# Designing a minibinder against a Leptospira tetratricopeptide repeat protein

The target, a Leptospira tetratricopeptide repeat protein or possibly one domain of it: MCEVKGDLIGAIHHRCREIDFLKTLFSLPEYPKLAMVGDHSDLVDRLILLAILYKNIGSFRQAIDCLEEAKVVAKRKRFRFPAKDLLSDLRWNSAAVQKS

The starting design, an 81-residue minibinder: NSKKAENITKEQLVKLIIVFFKRYRSQQERKGQLPSSEILDKLIEVLEDVRSGSVSTAFSKLVDLFEEVGIDEAAAFAEIA

Backbone model:
């Protein structure tokens, strides 16, 4: 697993590909016939993991964007958004960084 | 030699793609690694081939992916049967 900043960038790339795969899968007409609600929870979880990676490299805007997208997916699929506190913390930290 | 290549439906192929993704991710997690970007790109290509109706091409690429990452494709076929 990536442990230094360069490794974190590589991890971000890998997470983006996972998310692209899930989005492409969900876009297929055949998928809804095979799907369980848990699959969209997996997308939300991947977006949260990506947000944490962006947070760890200081890219707070991108981290917030990932969590906003995850929140929209959770709302659309009618399940609880599990990262409300993380999103609030990121919004606060982003405001603090902008002021410094 | 690969079973049902000529008769595999889009639905069966999508099921097999989901099995591959879940098993590949689990394999990588046991190694402490993230899924390879190269493997995921190839898997997205398989999904696009399914979307375009190129079922035989998609299936062939998927079989190649099973072999590349060392996941038992026969067991995966049995799972979706």
């Amino acid at each position: 697993m990536c442990e230094v900043k360069g490794d974190l960038i590589g991890a971000i790339h890998h997470r983006c590909r996972e998310i692209d795969f899930l989005k492409t899968l969900f876009s297929l007409p055949e998928y809804p016939k095979l799907a369980m609600v848990g699959d969209h929870s997996d997308l939300v979880d991947r977006l949260i993991l990506l947000a944490i990676l962006y947070k760890n490299i200081g890219s707070f805007r991108q981290a917030i964007d990932c969590l906003e997208e995850a929140k929209v997916v959770a709302k659309r699929k009618r399940f609880r958004f599990p990262a409300k506190d993380l999103l609030s913390d990121l919004r606060w930290n982003s405001a603090a960084v902008q002021k410094s | 030699n690969s079973k049902k290549a000529e008769n595999i439906t889009k639905e069966q192929l999508v099921k097999l793609i989901i099995v591959f993704f879940k098993r590949y991710r689990s394999q990588q997690e046991r190694k402490g690694q993230l899924p390879s970007s190269e493997i995921l790109d190839k898997l997205i290509e398989v999904l696009e081939d399914v979307r375009s109706g190129s079922v035989s091409t998609a299936f062939s690429k998927l079989v190649d992916l099973f072999e590349e990452v060392g996941i038992d494709e026969a067991a995966a076929f049995a799972e979706i049967a």

The site is largely helical. Target F21, L22, L25, L28, Y31 and L34 form a hydrophobic surface, bordered by polar and charged residues including H13, H14, R17, E18, D39, D42 and R46. The binder meets it with helix 2, helix 3 and the loop between them.

All structures and binding outcomes here come from computation rather than measurement. Each replacement is made in the binder and judged against the running best, which is initially the starting design.

## Design 1

Problem: L40, in binder helix 3, rests against target R17 and E18. Does L40->R strengthen, weaken or preserve binding, at a best estimate?

Solution: It weakens binding greatly, by this estimate. The binder cannot be placed with confidence, so its contacts are unknown. Losing leucine's packing while bringing a positive charge beside target R17 is a plausible cause.

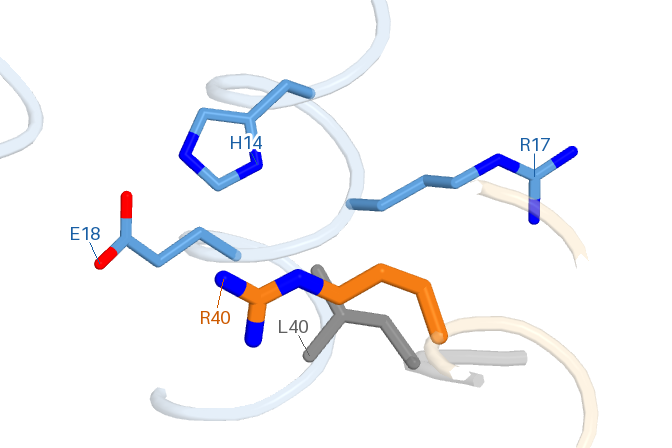
L40->R beside target H14, R17 and E18, with the old side chain gray, the new one orange and target residues blue. Each close-up shows one of several predicted models, with close polar atoms joined by dashes; the text goes by what most predictions agree on, which may be fewer bonds.

## Design 2

Problem: E48, in binder helix 3, only grazes target T24. Is E48->R predicted to strengthen or weaken binding?

Solution: Neither; predicted binding stays about the same. The arginine comes near the like charge of target R17, and contacts shift around binder P35 and S37. This peripheral position probably leaves room to tolerate the repulsion.

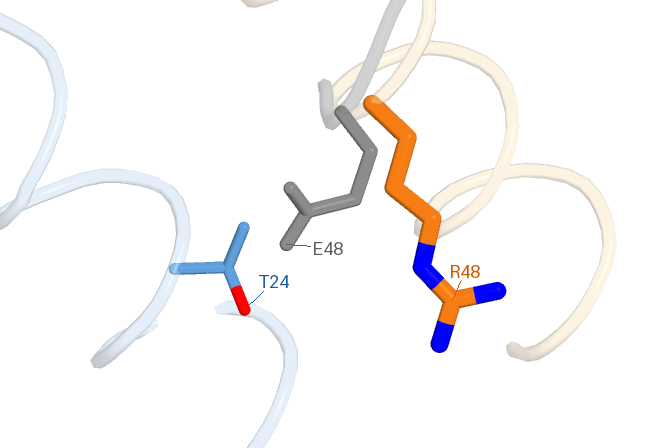
E48->R with target T24.

## Design 3

Problem: Binder L40 lies against target R17 and E18. How does predicted affinity change with L40->K?

Solution: Predicted affinity falls sharply, and again no reliable bound arrangement emerges. Lysine and arginine fare alike, suggesting that the nearby target E18 is not enough to make a positive charge welcome here.

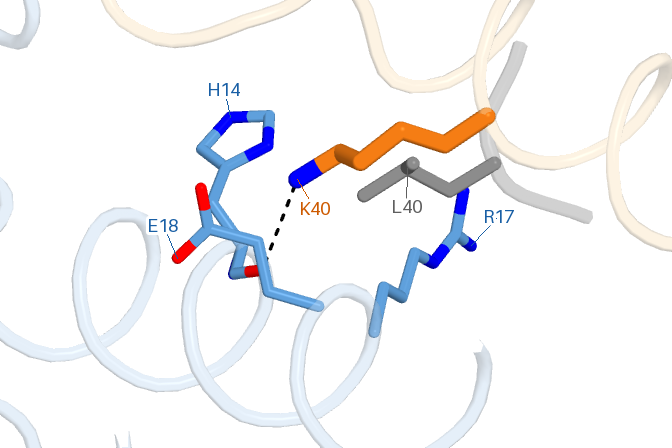
L40->K with target H14, R17 and E18.

## Design 4

Problem: L40->A shortens the same binder side chain facing target R17 and E18. Is binding estimated to strengthen, weaken or hold?

Solution: It weakens, by this estimate. Alanine still touches target R17, but neither it nor binder P35 reaches target E18. The loss is smaller than with arginine or lysine, which suggests that leucine's bulk matters and that positive charge adds a further cost.

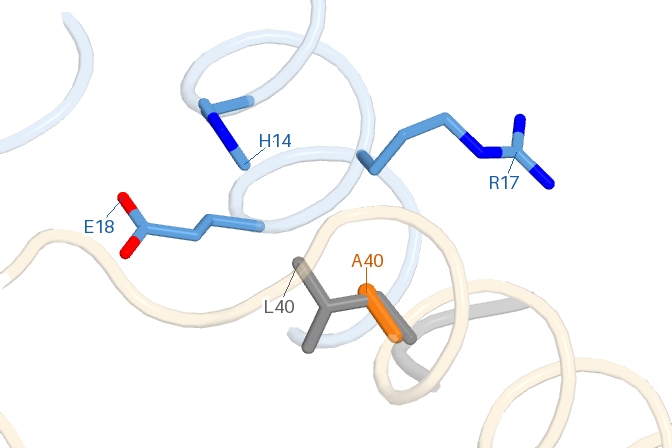
L40->A with target H14, R17 and E18.

## Design 5

Problem: L34, in the binder's loop, contacts target A11 and H14. Is L34->D predicted to strengthen or weaken binding?

Solution: Neither; predicted binding is little changed. Aspartate keeps target H14, gives up A11 and forms a salt bridge with target R15. The charge pair may offset the lost hydrophobic contact.

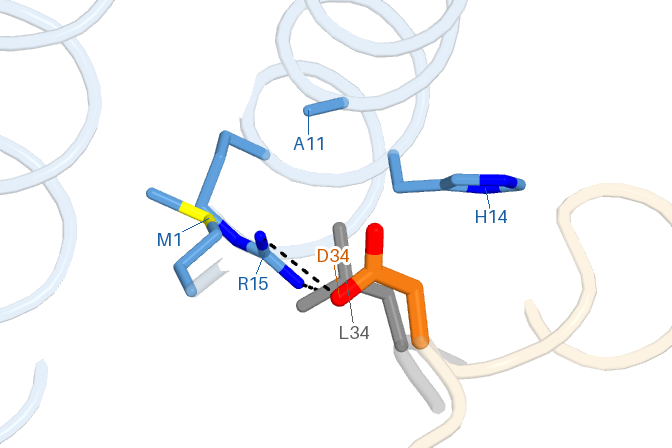
L34->D with target M1, A11, H14 and R15.

## Design 6

Problem: R51, in binder helix 3, hydrogen-bonds to target S27 and leans on L28. What does R51->Y do to predicted affinity?

Solution: Predicted affinity falls. Tyrosine touches target L28 and P29 without the hydrogen bond, and binder I18 loses contact with target Y31. The rigid ring may nudge the binder enough to loosen packing elsewhere.

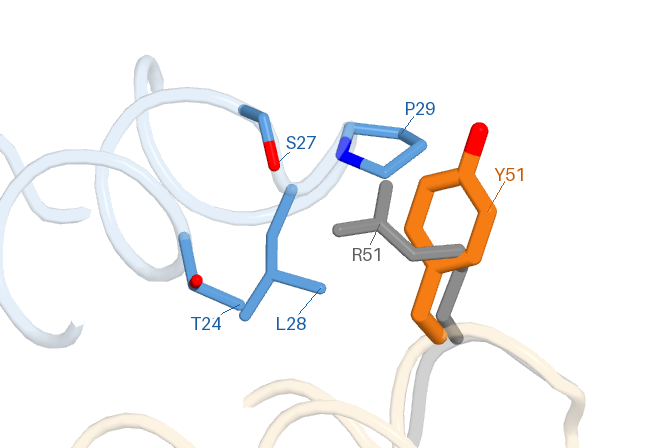
R51->Y with target T24, S27, L28 and P29.

## Design 7

Problem: E11, in binder helix 2, touches target E30 and forms a salt bridge with target K33. What is the best estimate for binding after E11->Q?

Solution: Binding is preserved, by this estimate. Glutamine leaves both partners and settles against target L34. The salt bridge seems to contribute little, as is common for charge pairs exposed to water.

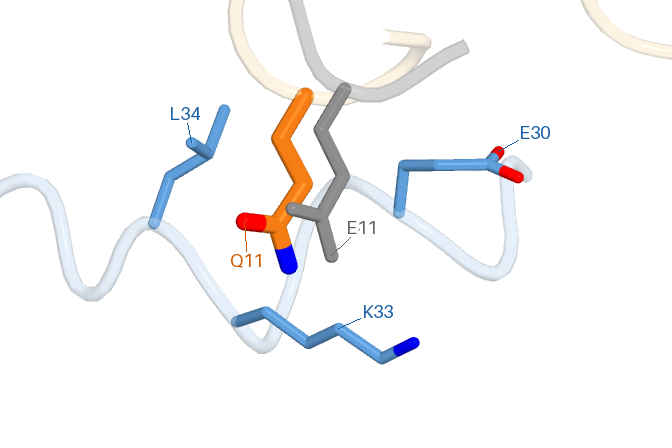
E11->Q with target E30, K33 and L34.

## Design 8

Problem: V50, in binder helix 3, makes only glancing contact with target L28. Is V50->W predicted to strengthen or weaken binding?

Solution: It is predicted to weaken it greatly. Tryptophan reaches target L28 and E30, but binder K10 and E11 lose target E30, and binder I44 loses target D20. The large ring probably shifts the binder's seating, and a new salt bridge from binder E29 to target R46 does not compensate.

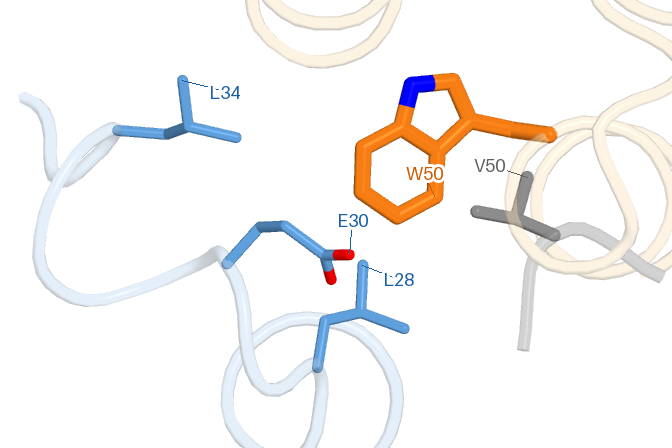
V50->W with target L28, E30 and L34.

## Design 9

Problem: Binder F21, in helix 2, sits against the target's own F21 and L22. How does predicted affinity respond to F21->M?

Solution: Predicted affinity holds steady. Methionine keeps target F21 but loses L22. A flexible hydrophobic chain apparently does enough of the ring's work.

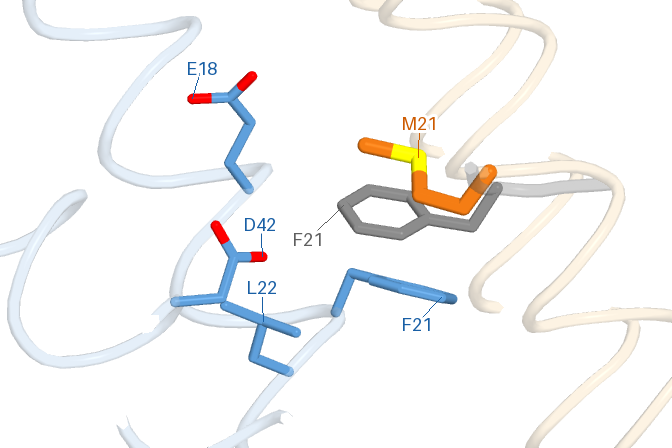
Binder F21->M with target E18, F21, L22 and D42.

## Design 10

Problem: L47, in binder helix 3, nestles among target F21, T24 and L25. Does L47->M strengthen, weaken or preserve estimated binding?

Solution: It preserves it, by this estimate. Methionine retains those partners and adds target L28, while contacts along binder helix 2 rearrange. Its unbranched chain can probably adapt to the space leucine fills.

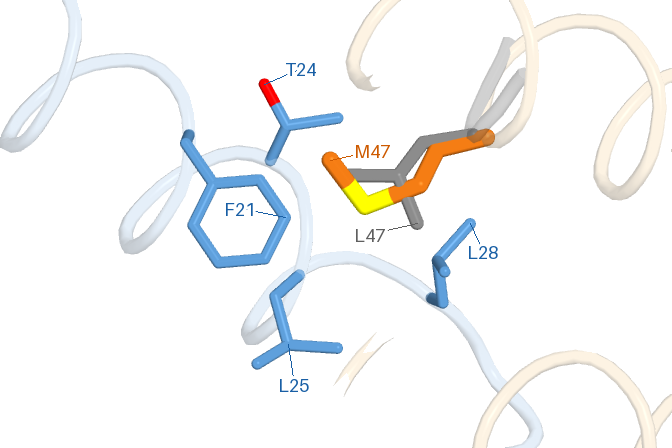
L47->M with target F21, T24, L25 and L28.

## Design 11

Problem: R25, in binder helix 2, pairs with target D42 but lies near the positive target R46. Is R25->T predicted to strengthen or weaken binding?

Solution: Neither; predicted binding stays about level. Threonine hydrogen-bonds to target R46, and binder F21 gains contact with target E18 and R46. These gains and the relieved repulsion may balance the lost salt bridge.

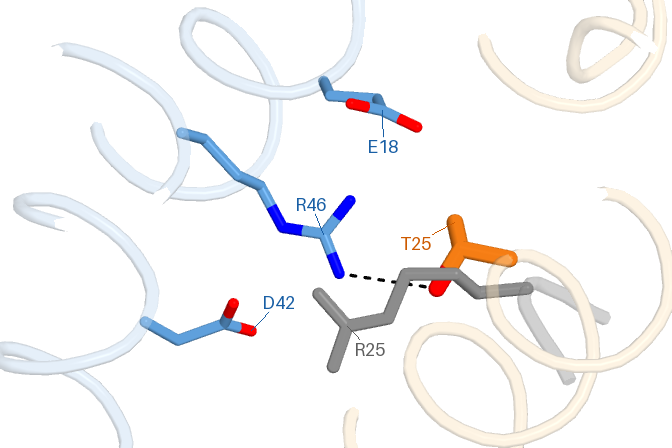
R25->T with target E18, D42 and R46.

## Design 12

Problem: I17, in binder helix 2, presses on target F21. What change in predicted affinity follows I17->F?

Solution: Predicted affinity falls steeply. The ring touches target F21 and L25, but binder S37 loses its hydrogen bond to target H14, and binder I44 parts from target D20. Extra bulk at the center likely pushes helix 3 out of position.

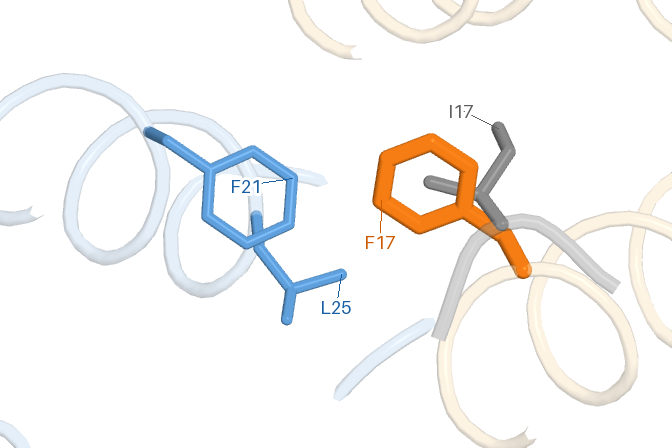
I17->F with target F21 and L25.

## Design 13

Problem: Binder L34 meets target A11 and H14 from the loop. At a best estimate, does L34->F strengthen, weaken or preserve binding?

Solution: It preserves it, by this estimate. Phenylalanine keeps both partners and adds target R15, while the hydrogen bond from binder S37 to target H14 disappears. With aspartate also tolerated, this position appears permissive.

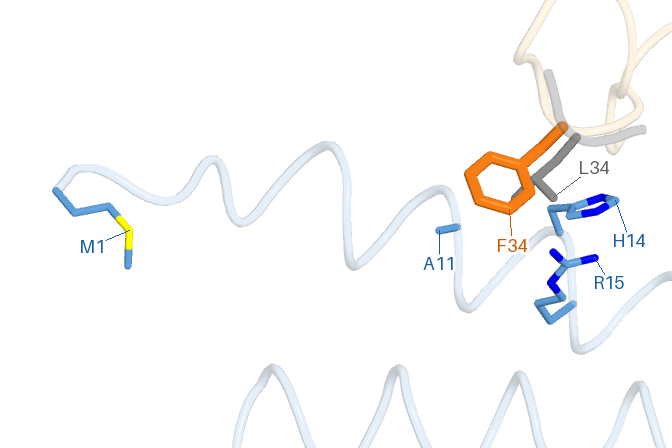
L34->F with target M1, A11, H14 and R15.

## Design 14

Problem: Q33, in the binder's loop, has no lasting contact with the target. Is Q33->E predicted to strengthen or weaken binding?

Solution: Neither; the prediction is about the same. Glutamate finds no consistent partner either, which probably explains why its charge matters so little.

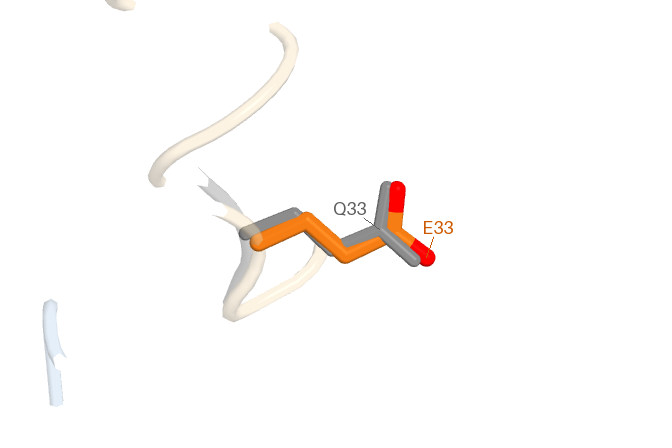
Q33->E, with no target residue close enough to be drawn.

## Design 15

Problem: Binder L47 contacts target F21, T24 and L25 from helix 3. How does L47->F affect predicted affinity?

Solution: Predicted affinity drops a long way. The ring trades target T24 for L28, binder I44 loses target D20 and F21, and binder L40 loses target E18. Since methionine is tolerated, the likely trouble is a broad, rigid ring lifting helix 3 away.

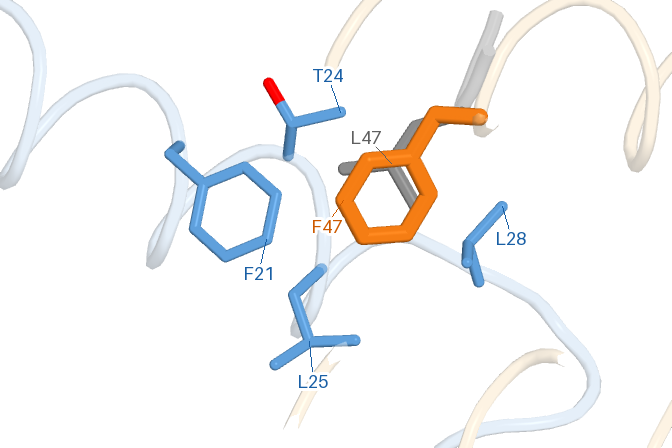
L47->F with target F21, T24, L25 and L28.

## Design 16

Problem: S37, in binder helix 3, hydrogen-bonds to target H13 and H14. Is S37->A estimated to strengthen, weaken or preserve binding?

Solution: It strengthens it, by this estimate, and this design becomes the running best. Alanine fits against target H13, H14 and R17, with a backbone hydrogen bond to H14. Target E18 loses binder P35 but gains contact with binder F21 and a salt bridge with binder R25. Alanine may help by favoring the helix and by packing without a hydroxyl that must shed water.

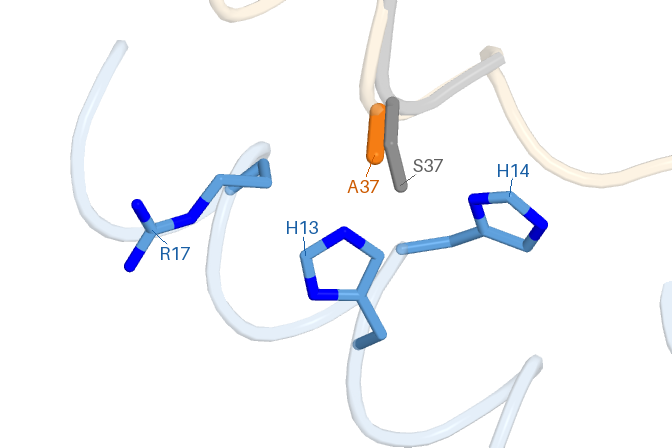
S37->A with target H13, H14 and R17.

## Design 17

Problem: In the running best, now carrying A37, binder R51 still hydrogen-bonds to target S27 and touches L28. What happens to predicted affinity with R51->E?

Solution: Predicted affinity holds steady, and the replacement is not kept. Glutamate retains target L28 without the hydrogen bond. Neither that bond nor the positive charge seems essential, which points to shape as tyrosine's earlier problem.

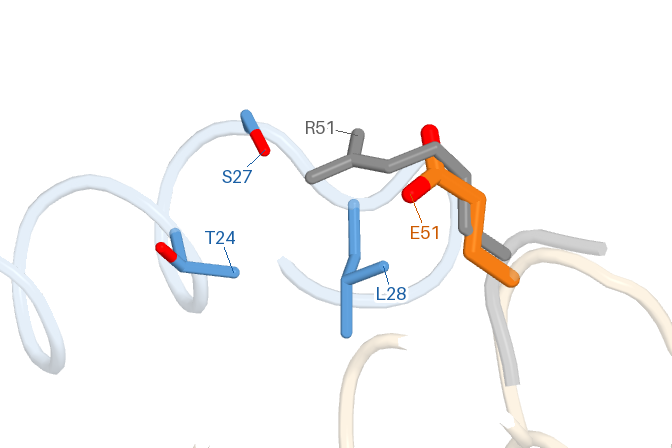
R51->E with target T24, S27 and L28.

## Design 18

Problem: In the running best, binder F21 in helix 2 touches target E18, F21 and L22. Is F21->Y predicted to strengthen or weaken binding?

Solution: It is predicted to strengthen it, and the replacement is kept. Tyrosine retains the ring's contacts and hydrogen-bonds to target E18, which gives up its salt bridge with binder R25. Binder L40 also reaches target F21. The gain plausibly comes from a hydroxyl placed where the hydrophobic surface meets its polar border.

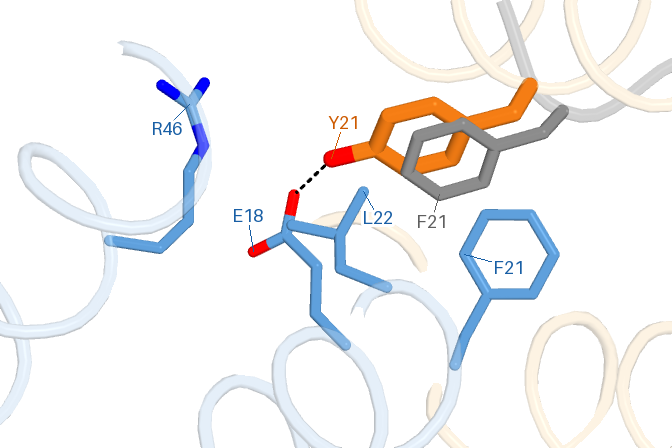
Binder F21->Y with target E18, F21, L22 and R46.

## The overall best design

The best design carries S37->A and F21->Y. Its modelled interface is confident, and it is predicted to bind far better than the starting design.

Its sequence: NSKKAENITKEQLVKLIIVFYKRYRSQQERKGQLPSAEILDKLIEVLEDVRSGSVSTAFSKLVDLFEEVGIDEAAAFAEIA

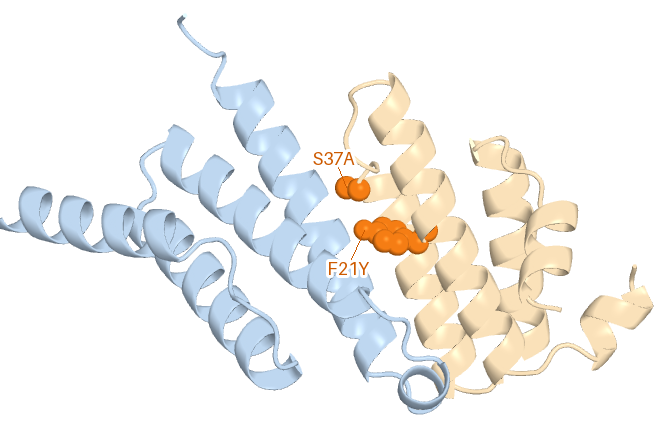
The whole final complex, with the target pale blue, the binder pale orange and the side chains from S37->A and F21->Y as orange spheres.

## What this target wants from a binder

The predictions favor a closely fitted hydrophobic center, with binder I17, I18, L40, L43, I44 and L47 covering the surface around target F21 and L25. Leucine is the best of the residues tried at binder position 40, while 47 accepts leucine or methionine. The gains come from small adjustments at the polar border: alanine at 37 against target H13, H14 and R17, and tyrosine at 21 reaching target E18, the latter tested only alongside A37.

Around this center, binder K22, R25, E29 and D41 pair with target D39, D42, R46 and R17 respectively, though none of these pairs is shown to be essential. Binder positions 11, 25, 33, 34, 48 and 51 each tolerate a change of charge without predicted benefit.

The predictions disfavor a positive charge or a much smaller side chain at binder position 40, and the aromatic rings tried at 17, 47, 50 and 51. Each of those rings reaches a new target residue while established contacts are lost elsewhere, so an added contact looks worthwhile only when the rest of the binder stays seated.